The target is a peroxiredoxin of the SACOL1771 subfamily, from Gammaproteobacteria.

Target sequence: MDIKLDLSWQGGMKGSGLIKSEGLETKISIPAVYGGLGEYSNPKELYVASTAACFLSTLTAITDNKKLPLDSMTVETTAQEEGDNFTIHHVANIVLSKEARQDDVAKATEYTATADKICVVGNLARKAGVEVTAQANITFAE

Starting minibinder: GARARRRVRRRVARVRRRQRDGEMTEDERLQAAAEIFQEMMFDGLPDDELFEMVMDLIDDILAEMQ

A model of the two together, with the target as the first chain:
């Protein structure tokens, strides 16, 4: 798969830019702490978002092919910088169907851990010294 | 299709062969298997046999890393 991004910028440090591809369109600016507009997205957010998208898509592929009885699945991702440390944490919120069994809870937990370990984008971040972790929050549909 | 299935099978066999020959670290094996998984997802919909083969490789690697 080839990726092509087209980027443009208007207005200097206080201005904003646009990122555009076939599948992505988003505005960016320089964060306010660095003297910029402080609106829209920024490079660190996009970096974190790429790990989150990889994690969610990988988990989706595993759960779908393993036929986990799902009602819904979402991911909440947070990231923090502290000194030289950059950490990314994914929480997979998995709602199993009401017909699911208790051993499906263990399966969903295992699939979440596996998705984190094989997420290619997350592993690239790990090689760069970023701490990446994941956990599952599992409930049953009513 | 058939071409994608043969490519994935060859990639899995290559990883297992290089593991036997001591040519890969644990991290290198996991990365190679993850890349095969990602390419399988990009090149077409999962085939149950193909998915199981790739997941078996991943499960074996993860068990060895424990």
């Amino acid at each position: 798969m080839d990726i092509k991004l087209d980027l443009s910028w208007q207005g200097g440090m206080k201005g904003s830019g646009l990122i555009k591809s076939e599948g992505l369109e988003t505005k960016i600016s320089i964060p306010a702490v660095y003297g910029g507009l402080g609106e829209y997205s920024n490079p660190k957010e996009l970096y974190v978002a790429s790990t989150a998208a990889c994690f969610l898509s990988t988990l989706t592929a595993i759960t779908d092919n393993k036929k986990l009885p799902l009602d819904s699945m979402t991911v909440e991702t947070t990231a923090q910088e502290e000194g030289d440390n950059f950490t990314i944490h994914h929480v997979a919120n998995i709602v199993l169907s009401k017909e699911a069994r208790q051993d499906d809870v263990a399966k969903a937990t295992e699939y979440t851990a596996t998705a984190d370990k094989i997420c290619v984008v997350g592993n690239l971040a790990r090689k760069a010294g970023v701490e990446v972790t994941a956990q599952a929050n599992i409930t049953f549909a009513e | 299709g058939a071409r994608a299935r043969r490519r994935v099978r060859r990639r899995v066999a290559r990883v297992r062969r290089r593991q036997r020959d001591g040519e890969m670290t644990e991290d290198e094996r996991l990365q190679a298997a993850a890349e095969i998984f990602q390419e399988m997802m990009f090149d077409g919909l999962p085939d149950d046999e193909l998915f199981e083969m790739v997941m078996d490789l991943i499960d074996d690697i993860l068990a060895e890393m424990q």

Every structure and effect on binding here is a model's prediction, presumably a sensible guess but never a measurement.

## Trial 1: Positions 34 and 38

We begin with A34E/Q38M, which is predicted to diminish binding. The glutamate keeps alanine's contact with target I118, reaches V120 and hydrogen-bonds to N123, while methionine takes glutamine's place against target V120. But binder F37 loses target A61, which may outweigh those gains. The starting sequence remains our working design.

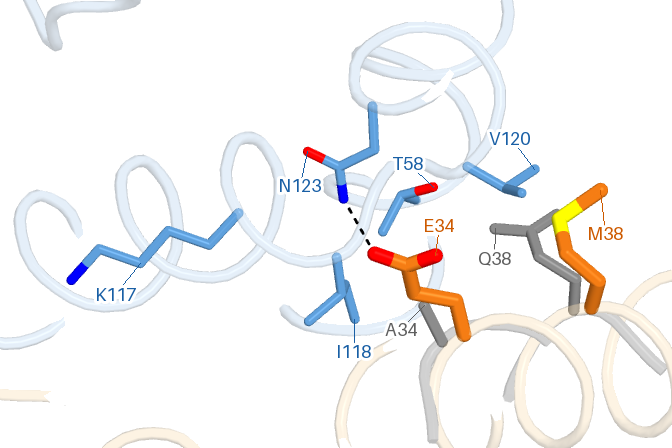
A34E/Q38M near target I118, V120 and N123, with old side chains gray, new ones orange and target residues blue. Dashes in these pictures mark polar contacts in a single prediction; some don't hold up in repeat predictions, and the text doesn't count them.

## Trial 2: A loop proline

Next comes P46M, and the modelled interface improves. The proline had no lasting contact, whereas methionine grazes target A61 and N65. Binder M41 also gains target T58, and binder F51 gains target I62, so a more flexible loop may help the adjoining helices settle. We keep M46.

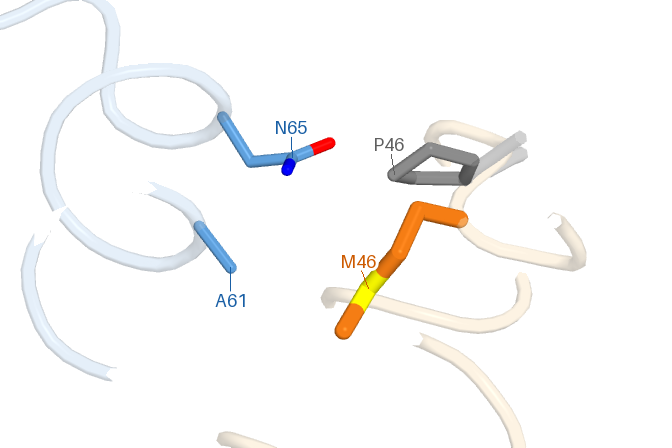
P46M beside target A61 and N65.

## Trial 3: Glutamine in the loop

What about M46Q? It is inferior by the score. Glutamine is similar in length but polar, and the light contacts with target A61 and N65 disappear. That suggests methionine's nonpolar character matters too, beyond simply replacing proline. M46 stays.

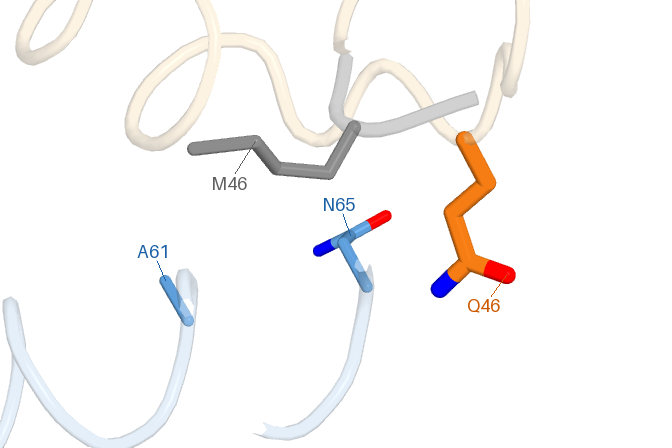
M46Q with target A61 and N65.

## Trial 4: Helices 2 and 3

With E35K/F51Y/E52R/L62Q, the modelled interface deteriorates. The binder shifts: position 51 leaves target I62, N65 and K66 for E110, Y111 and T114, and the charge reversal at 52 swaps a salt bridge with target K66 for one with E110. Binder K35 loses a faint contact with target V120, while Q62 stays against target K117. Notice that binder F37 loses target T58 and A61. The new polar bonds may not repay the lost packing, and we keep none of this.

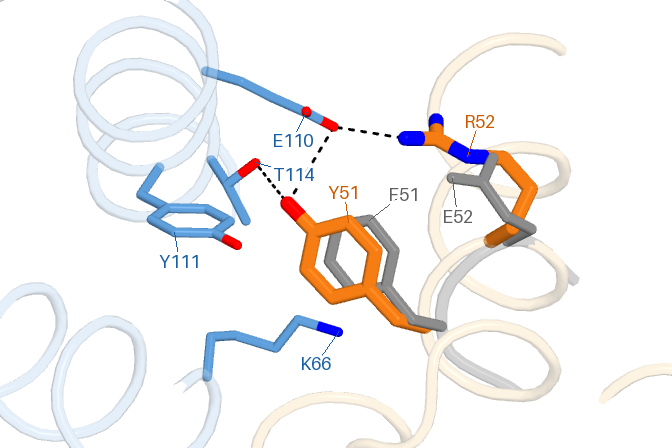
F51Y/E52R near target K66, E110, Y111 and T114, with the old binder laid onto the new pose.

## Trial 5: Serine and tyrosine

Now take A34S/M55Y, a pair predicted to boost binding. Serine, like alanine, rests against target I118. On helix 3, M55 only brushed target T114, but tyrosine lies against I62, K66 and T114. Binder Q31 also gains a hydrogen bond to target K127, and binder L62 meets target T114. The broad ring plausibly fills space better, although neither edit is tested alone. Both join the working design.

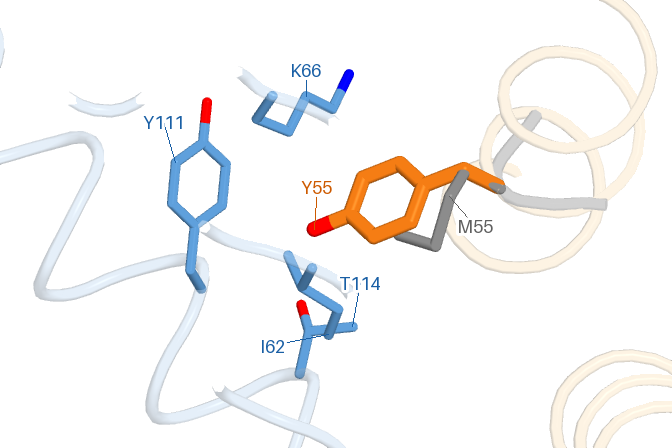
M55Y among target I62, K66, Y111 and T114.

## Trial 6: Two aromatic positions

F42V/Y55Q is far inferior by the score. Binder F42 had rested against target M1, and Y55 against target I62, K66 and T114. With both rings gone, the model cannot place the binder reliably, so we have no new contacts to read. Lost packing is a reasonable guess, and we discard the pair.

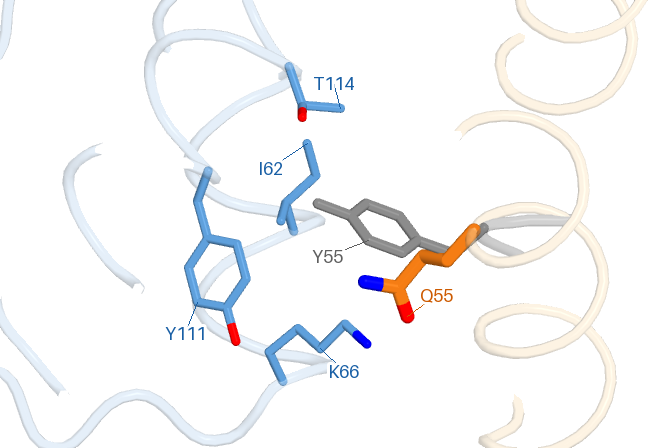
Y55Q laid onto the earlier design's pose, near target I62, K66, Y111 and T114.

## Trial 7: Redistributing the rings

Q38F/Y55Q/I58N/Q66Y is predicted to diminish binding sharply. Again, no trustworthy placement emerges. Binder Q38 had contacted target V120, and binder I58 target I118, while the terminal Q66 had no regular partner. Small polar groups at 55 and 58 probably strip helix 3 of hydrophobic surface, but we cannot single out one edit. The working design stands.

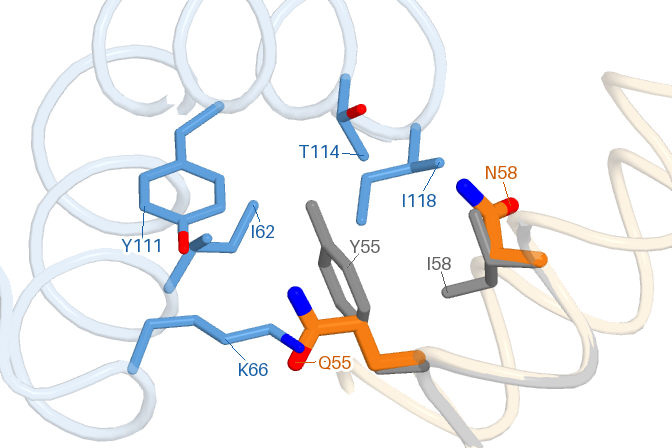
Y55Q/I58N laid onto the earlier design's pose, near target I62, K66, T114 and I118.

## Trial 8: Moving charges

After Q19H/Q31D/D43G/E52D, predicted binding is essentially unchanged. At binder position 31, a hydrogen bond to target K127 becomes a salt bridge, but shortening E52 loses its bridge to target K66. Perhaps these cancel. Binder positions 19 and 43 stay out of contact, and nothing carries forward.

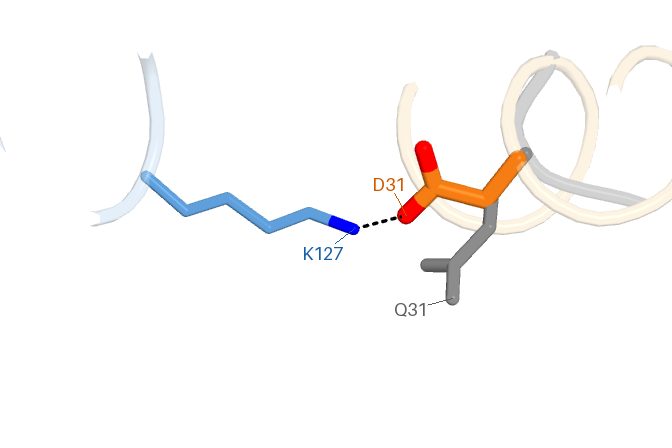
Q31D beside target K127.

## Trial 9: Mostly helix 3

Try F42V/E52W/Y55I/D59H, and the modelled interface deteriorates severely. The binder's position becomes too uncertain to interpret. Replacing D59 removes a negative charge near target E110, which sounds helpful. But we also give up the acid that paired with target K66 and the rings at 42 and 55, plausibly a much greater cost. We leave these edits behind.

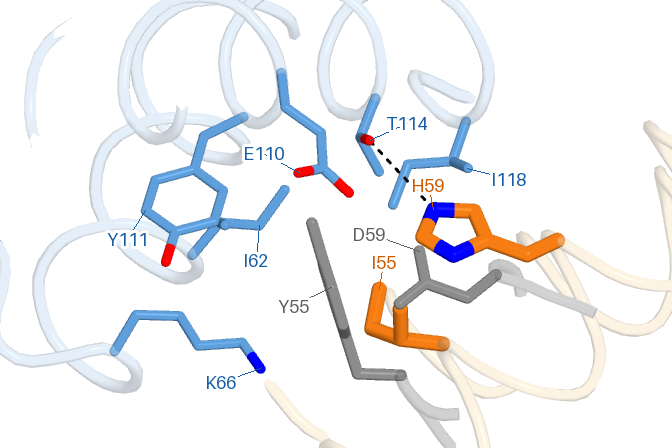
Y55I/D59H with target I62, K66, E110 and T114.

## Trial 10: Acids on helix 2

R29D/Q31E comes out about level by the score. Binder position 29 has no partner before or after. E31 turns the hydrogen bond with target K127 into a salt bridge, while binder L62 loses target T114. The bridge brings no evident net advantage here, so the working design is unchanged.

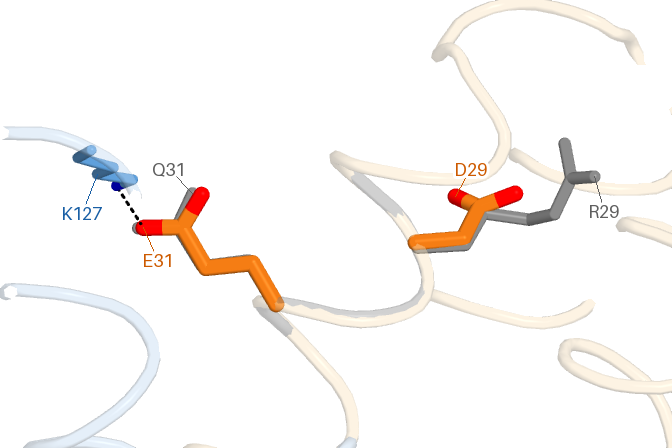
R29D/Q31E with target K127.

## Trial 11: Glutamates and tyrosines

The combination Q31E/E35Y/F42Y/D59E is superior by the score. E31 again bridges to target K127. Where E35 only skimmed target V120, tyrosine sits against it. Y42 preserves the contact with target M1, and E59 remains near the like-charged target E110. Since acids at 31 brought no net gain earlier, a ring against nonpolar valine is an attractive explanation, though unproven. We adopt all four.

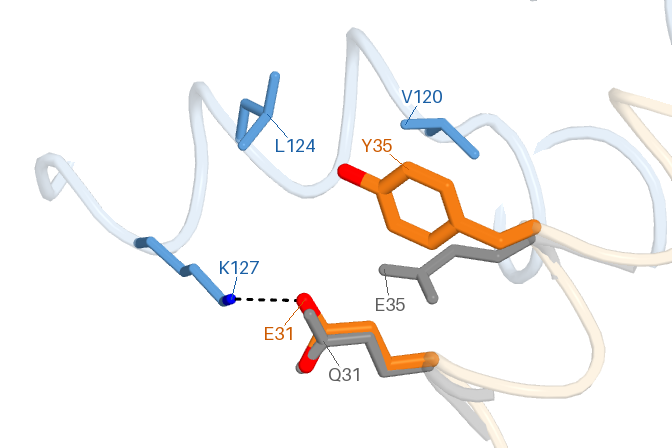
Q31E/E35Y near target V120, L124 and K127.

## Trial 12: Threonine and valine

With T25S/V54I, the modelled interface holds about steady. Neither the binder's loop position 25 nor its helix 3 position 54 engages the target, before or after. Binder M46 loses target N65 at no apparent cost. We pass over both edits.

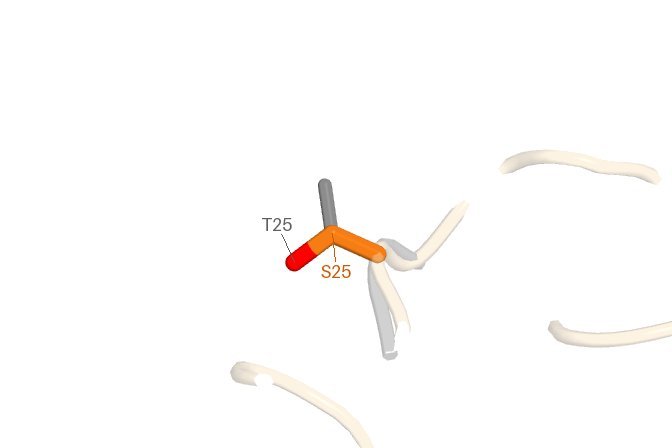
T25S, with no target residue close enough to draw.

## Trial 13: Across all three helices

V8I/R18A/E39D/D48E is predicted to boost binding. Binder positions 8, 18 and 39 make no persistent target contact in either version. D48E gives up a salt bridge with target K67, and binder M46 loses target N65. The contacts do not explain this gain, but all four edits enter the working design.

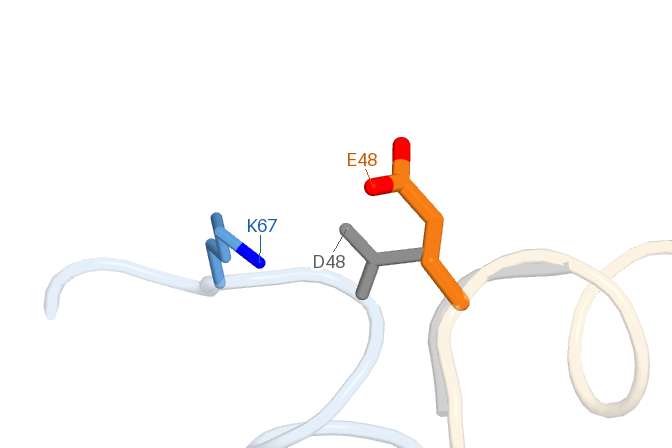
D48E beside target K67.

## Trial 14: Position 37

A single edit now, F37D, and the modelled interface deteriorates dramatically. Phenylalanine reached from helix 2 to target T58, A61, I62 and I118, while aspartate only grazes T58 and I118. Binder M41 also loses target S57, and binder E52 its bridge to target K66. A short, charged side chain seems poorly suited to this largely hydrophobic patch. We retain F37.

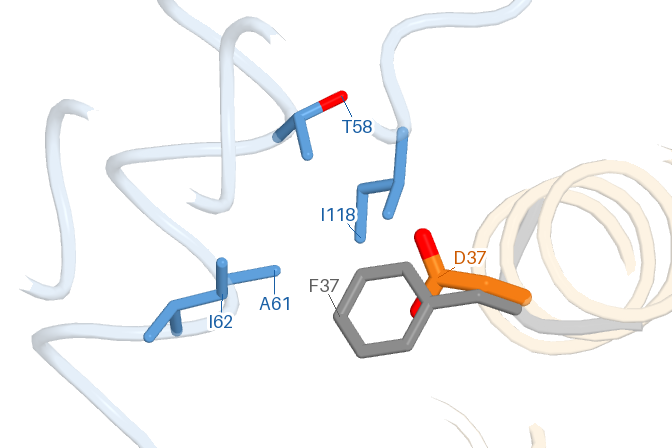
F37D among target T58, A61, I62 and I118.

## Trial 15: Arginine in the loop

By the score, M46R is inferior. Arginine trades light contacts with target A61 and N65 for a salt bridge to D64, and binder E48 gains one to target K67. Yet binder M41 loses target S57 and T58, so here packing may be worth more than added charge pairs. Methionine remains.

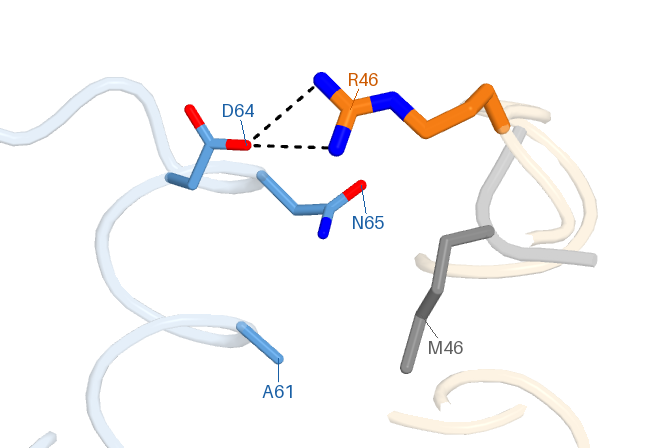
M46R near target A61, D64 and N65.

## Trial 16: Branched side chains

E31V/Y35I is predicted to diminish binding. Valine cannot form glutamate's salt bridge with target K127, and isoleucine just brushes target V120, where tyrosine made fuller contact. Either loss could matter, and we adopt neither edit.

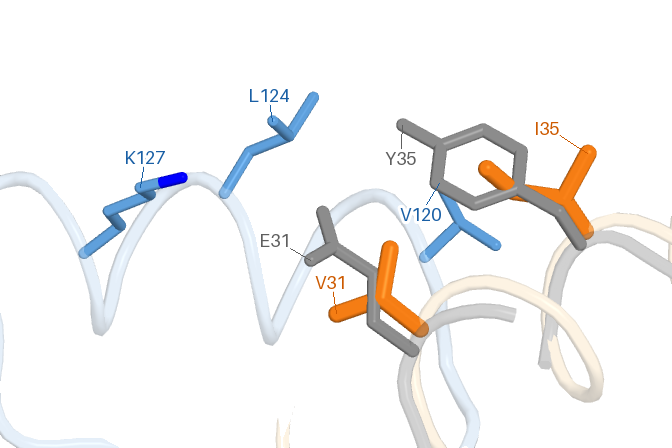
E31V/Y35I near target V120, L124 and K127.

## What this target wants

Our best design is the one from trial 13, far superior to the start by the score. It carries V8I/R18A/Q31E/A34S/E35Y/E39D/F42Y/P46M/D48E/M55Y/D59E.

Final sequence: GARARRRIRRRVARVRRAQRDGEMTEDERLEAASYIFQDMMYDGLMDEELFEMVYDLIEDILAEMQ

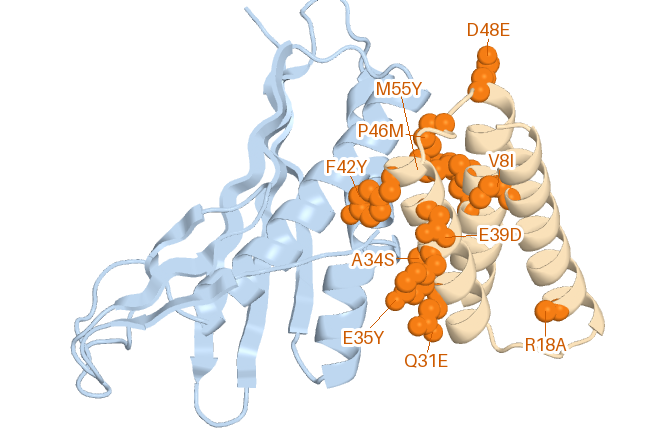
The final complex, with the target pale blue, the binder pale orange and side chains that differ from the start as orange spheres.

So what do the predictions favor? At the center, they favor a large hydrophobic side chain, F37, against target T58, A61, I62 and I118. Around it, binder M41, F51, Y55, I58 and L62 extend the packing across the target's S57 to K66 and T114 to I118 stretches. In the binder's loop, methionine at 46 beats proline, glutamine and arginine.

Grouped edits give us softer evidence for the rest. They point to rings at binder positions 55, 35 and 42, facing target I62/K66/T114, V120 and M1 respectively. They also support a small residue at 34 against target I118, Q38 against target V120, and glutamates at 31 and 52 paired with target K127 and K66.

The predictions argue against putting aspartate in the central patch, against combinations that remove Y55, and against gaining salt bridges or hydrogen bonds at the expense of the packing made by binder F37 and M41.